User: How does this 79-residue minibinder sit on its target, a UspA domain-containing protein from Actinomycetota?

Target: MLLATLGVPLDPAAMRFAVDAAVEAGRPLVVANVVELPPLPLSVILGYDQLEDAPETAETLAASAELARSLGVRVERLRVRSPRPVAALLEIAGELRPGLLVFGPESGRLSRRARRKAVRAITDNVACLVWLAG

Starting binder: GEEFDADNVKVTIKERESDDGVRVTLTLSNDDGSLKLIADREDGEITFEVEDEDSDDFKTFIADIDAAIAIALAIASSQ

Expert: All structures and binding outcomes here are computed, not measured. The binder's first strand pairs with a target strand: I13, E15 and E17 make backbone hydrogen bonds to target R81, R79 and R77. Binder V11 and I13, with A67, I71 and I75 from the helix, cover a hydrophobic patch formed by target L37, L42, I45, L46 and L51.

User: In the first round, how does the binder swap K14M rank against the start?

Expert: They look equivalent in the prediction. This first-strand position trades a salt bridge with target E95 for packing against target L78 and I92, perhaps an even exchange. The start remains the running best.

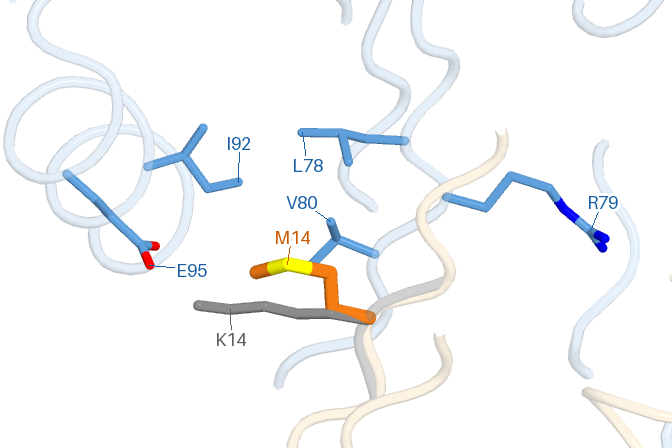
K14M near target L78, V80, I92 and E95, with the old side chain gray, the new one orange and the target blue. Each close-up shows one of several predicted models, with close polar atoms joined by dashes; some don't hold up in repeat predictions, and the text doesn't count them.

User: Is K10Q with E15D and E17S neutral for binding?

Expert: No, it is predicted to be detrimental, and is dropped. The binder shifts: Q10 hydrogen-bonds to target S82, D15 pairs with target R77 instead of R79, and S17 reaches target V75. Binder I13 loses its backbone bond and V11 its packing, though no single swap can be blamed.

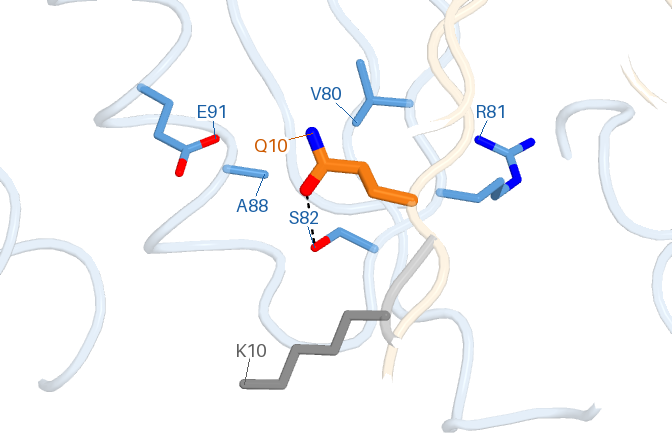
K10Q near target V80 and S82, with the old binder laid onto the new pose.

User: Is binding lower or higher after T12D?

Expert: Predicted binding is essentially the same. T12 only grazes the target strand, while aspartate hydrogen-bonds to target S82 without evident benefit. The swap is not kept.

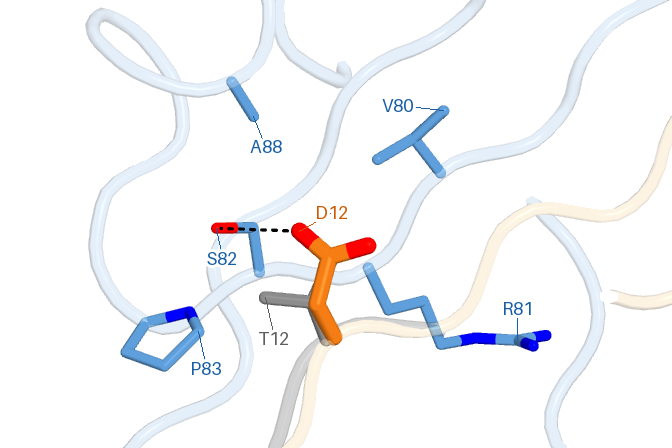
T12D beside target V80 through P83.

User: Would a variant with D7I, I13Y and E15Q outcompete the running best?

Expert: No, it would be expected to lose, so the start stays. Loop residue I7 gains a backbone bond to target L40, but the strand slips: Y13 pairs with target R79 instead of R81, and Q15 with target R77. Binder V11 leaves target L37 and L42. This shifted pairing may fit the patch less well.

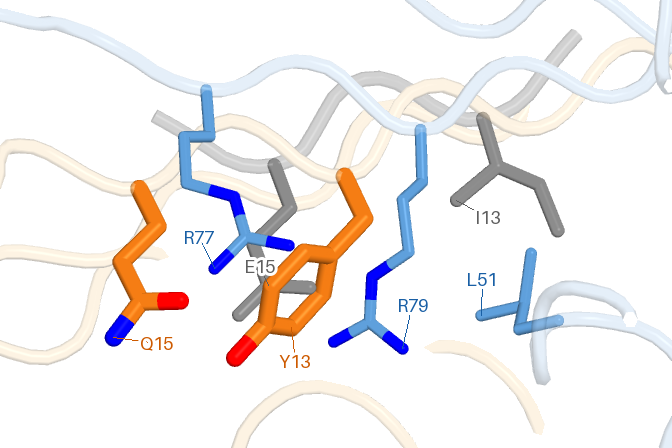
I13Y and E15Q near target L51, R77 and R79, with the old binder laid onto the new pose.

User: Would ordering K14I with I38Y and A70E give me a better binder?

Expert: No, the prediction is an equivalent one, so none is kept. I14 still rests against target V80 but gives up the salt bridge to target E95. Position 38, on the third strand, makes no lasting contact, and helix position 70 still just brushes target L46.

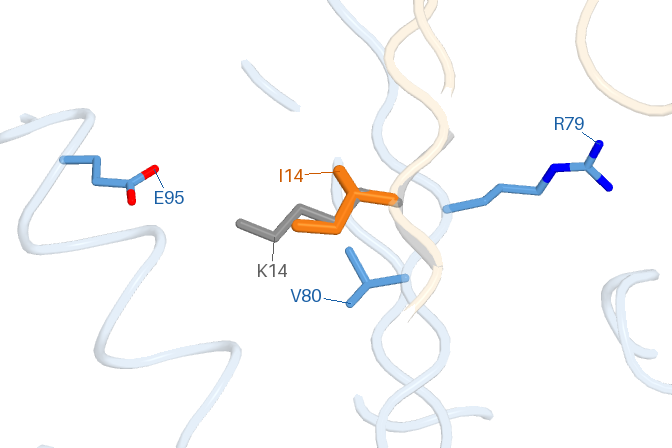
K14I near target V80 and E95.

User: Does S18A favor binding or disfavor it?

Expert: Neither, as modelled. Both residues lie against target E76 at the end of the first strand, suggesting the hydroxyl adds little. S18 stays.

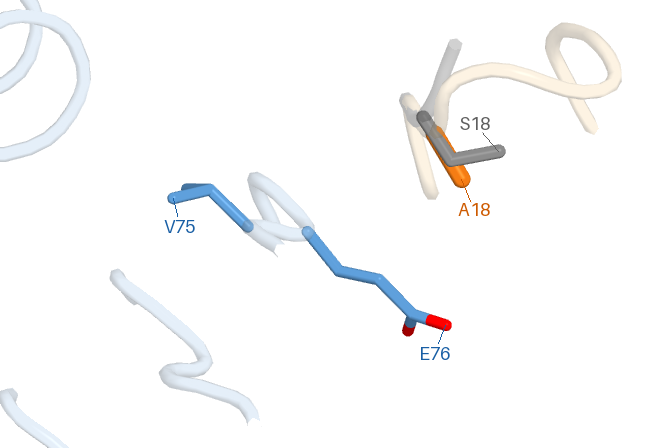
S18A beside target V75 and E76.

User: Which binds more strongly, V11R or the running best?

Expert: The running best is predicted to, and it stays. Valine nestles against target L37 and L42, whereas arginine keeps only the latter, and binder I71 loses target I45. A long, charged side chain probably suits this greasy patch poorly.

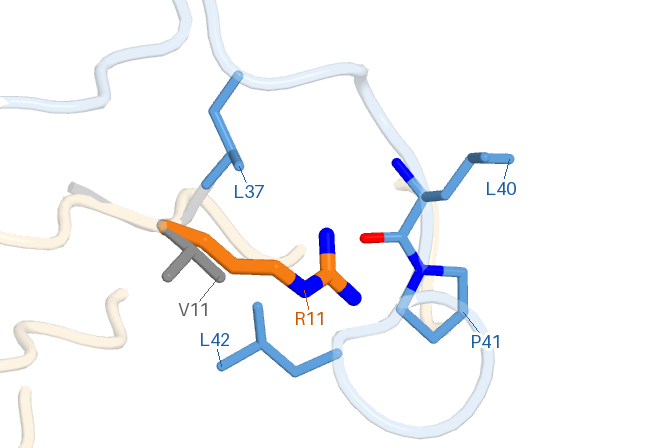
V11R near target L37 and L42.

User: Is K10E with K14I and D19E a neutral change?

Expert: No, it is predicted to be beneficial, and becomes the running best. K10 sits near the like charge of target R84, whereas E10 forms a salt bridge with it. I14 stays on target V80, and loop residue 19 still skims target R69. The charge reversal is a plausible cause, but it is not tested alone.

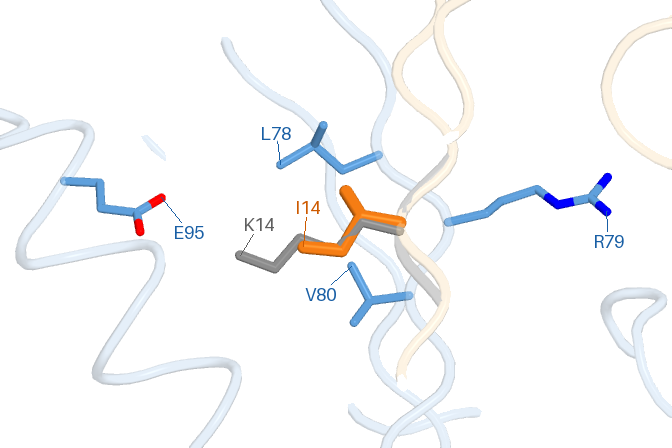
K14I near target L78, V80 and E95.

User: Does N8G lower or raise binding?

Expert: Neither, by the prediction, so N8 stays. This loop position has no stable target contact with either residue. Binder A74 loses a newly acquired contact with target Y48, at no apparent cost.

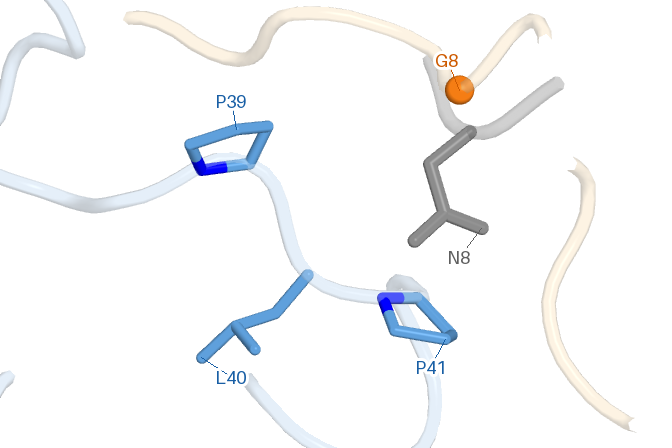
N8G near target P39, L40 and P41.

User: Would E10R, V11P and A74V together outcompete the running best?

Expert: No, they are expected to lose, and are discarded. R10 forfeits the salt bridge to target R84, P11 loses target I45, and V74 in the helix loses target Y48. Proline also tends to disrupt strands, but the effects cannot be separated.

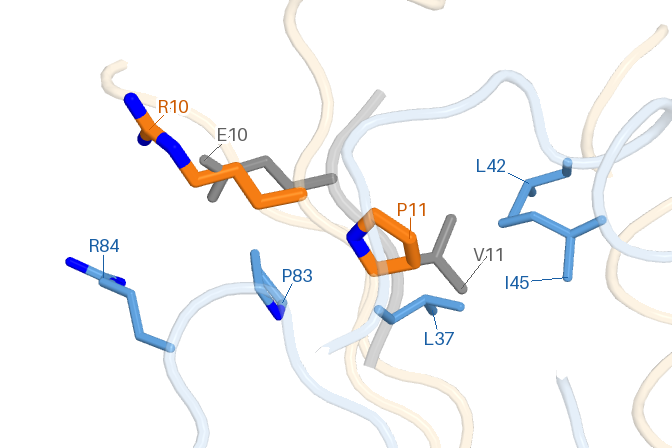
V11P and E10R near target L37, L42, I45 and R84.

User: Would S18T give me a better binder than I have now?

Expert: No, it is computed to be equivalent. Threonine fits more closely against target E76, which serine only grazes in the running best, but it is not carried forward.

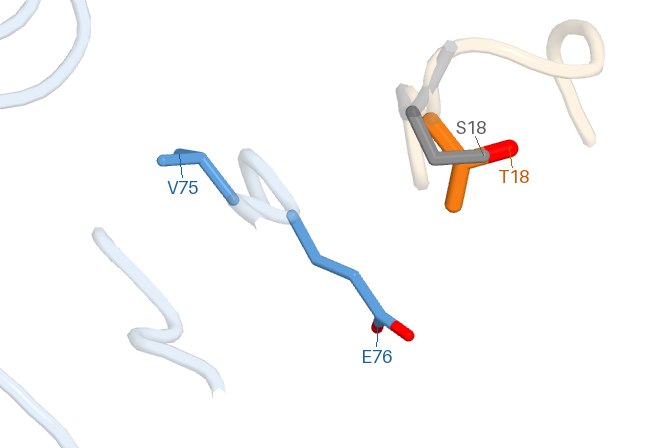
S18T beside target V75 and E76.

User: Does combining N8G, S18T and S78A favor binding?

Expert: It has no clear predicted effect, so the running best stands. T18 again meets target E76, while binder R16 loses that contact. Loop positions 8 and 78 form no steady contacts before or after.

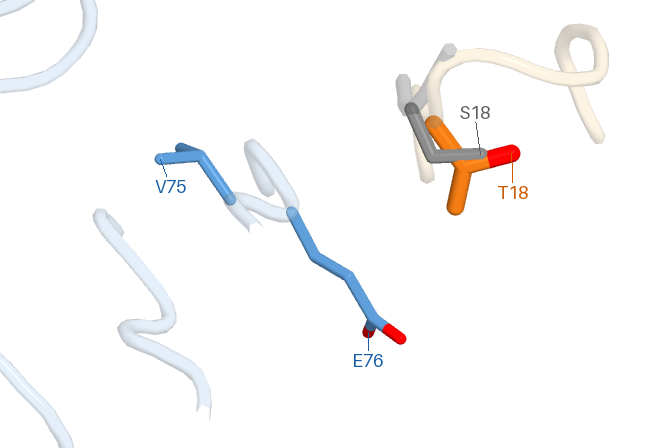
S18T in the combined variant, beside target V75 and E76.

User: How does E10A with E17I and E19R rank against the running best?

Expert: They come out level in the prediction, and nothing is kept. A10 loses the salt bridge to target R84, and R19 approaches the like charge of target R74. I17 retains its backbone bond and adds packing against target R79, while binder V9 gains a backbone bond to target L40. Gains may offset losses.

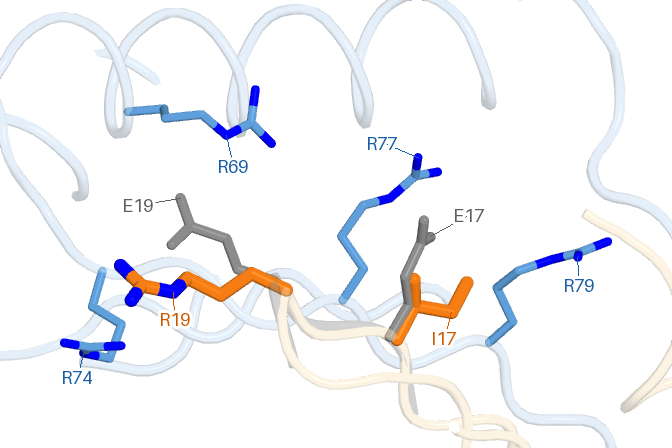
E17I and E19R near target R69, R74, R77 and R79.

User: Is L28V neutral?

Expert: Yes, as modelled. The smaller second-strand residue still reaches target L42, where binder V9 replaces V11 as a contact. L28 stays.

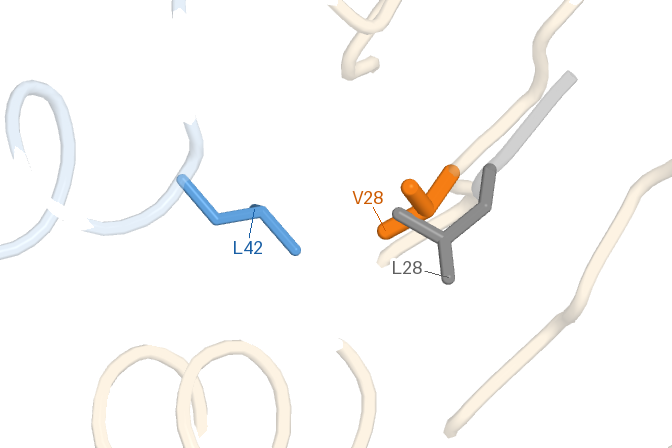
L28V beside target L42.

User: Is binding lower or higher after E10I, E17S and E19R?

Expert: It is predicted to be lower, so these are dropped. I10 loses the salt bridge to target R84, R19 finds no steady partner, and S17 keeps the backbone bond to target R77. Since the E10A variant loses that bridge and still ties, the contacts don't fully explain this. Serine's weaker preference for strands, compared with isoleucine, might contribute.

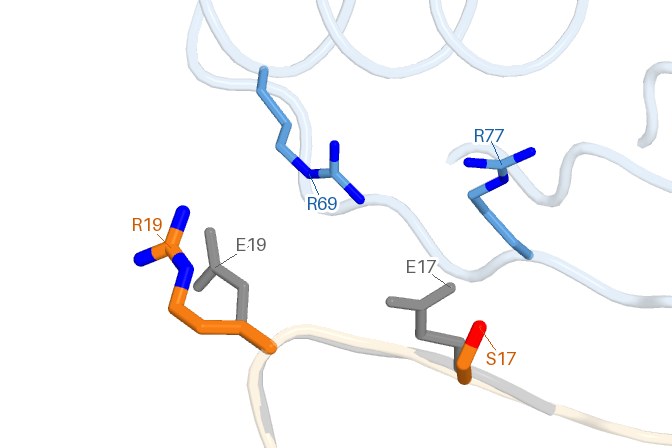
E17S and E19R near target R69 and R77.

User: Would F4V with E10Q and E17I outcompete the running best?

Expert: Plausibly not; they are modelled as evenly matched, and the running best stands. Q10 hydrogen-bonds to target R84 in place of the salt bridge, I17 preserves the strand pairing, and loop position 4 stays off the interface. Binder E19 gains a salt bridge with target R74, which may compensate.

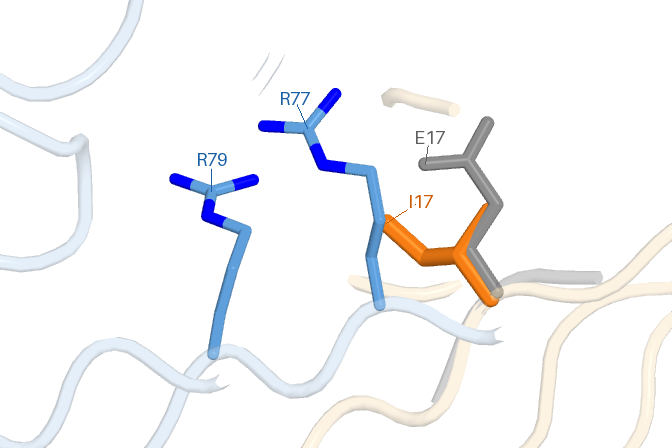
E17I beside target R77 and R79.

User: Would ordering V9T, E19D and A70E together get me a better binder?

Expert: No, an equivalent one is expected. D19 forms a salt bridge with target R69 and E70 settles against target L46, both previously faint contacts, while loop position 9 remains unengaged. None carries forward.

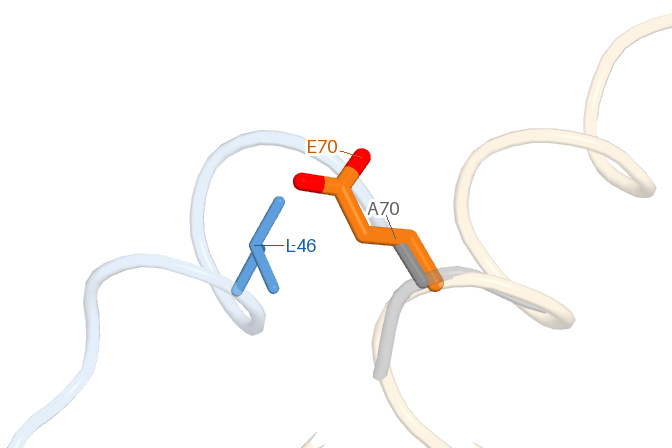
A70E beside target L46.

User: Does E15K favor binding or disfavor it?

Expert: It favors predicted binding and joins the running best. Position 15 keeps its backbone bond to target R79 but exchanges a salt bridge for a nearby like charge. However, lysine now lies against target L51, binder E17 takes over the bridge to target R79, and binder A70 meets target L46. Lysine's long hydrocarbon stem may therefore add packing while a neighbor satisfies the arginine.

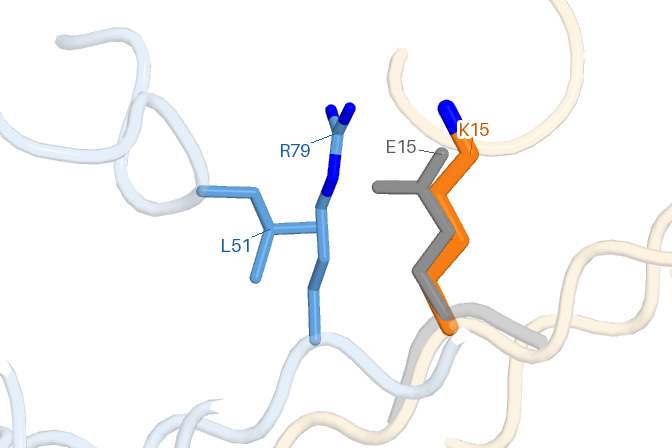
E15K near target L51 and R79.

User: Which binds more strongly, E3D with V11K and A70E, or the running best?

Expert: The running best, according to the prediction, so it stays. K11 reaches target L42 and hydrogen-bonds to the backbone of target L40, but loses target L37. E70 loosens the contact with target L46, and loop position 3 remains unengaged. Charge at position 11 is a likely culprit given V11R, though it is not isolated here.

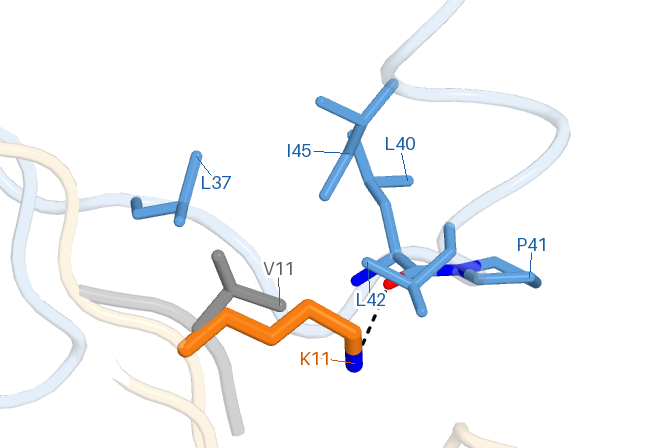
V11K near target L37, L40, L42 and I45.

User: Which design is best overall?

Expert: The one carrying K10E, K14I, E15K and D19E, which is predicted to bind better than the start, with a confidently modelled interface.

Final binder: GEEFDADNVEVTIIKRESEDGVRVTLTLSNDDGSLKLIADREDGEITFEVEDEDSDDFKTFIADIDAAIAIALAIASSQ

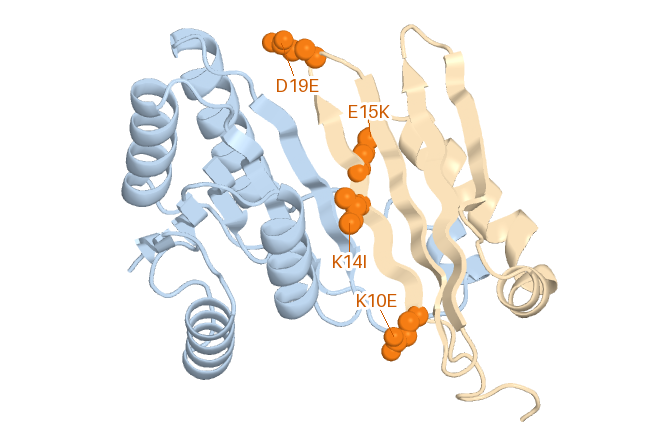
The final complex, with the target pale blue, the binder pale orange and side chains that differ from the start as orange spheres.

User: What does this target want from a binder?

Expert: The predictions favor a strand whose positions 13, 15 and 17 pair with target R81, R79 and R77, alongside hydrophobic V11, I13, L28, A67, I71 and I75 covering the target's leucine-rich patch. They prefer lysine to glutamate at 15, where it reaches target L51 while binder E17 meets target R79. Glutamate at 10 suits target R84, although alanine and glutamine hold level in combinations. Positions 14 and 18 tolerate the alternatives tried.

They disfavor arginine at 11, and variants with lysine or proline there also lose, so a compact hydrophobic residue looks safest. Combinations that shift the strand pairing or put serine at 17 are likewise predicted to bind less well.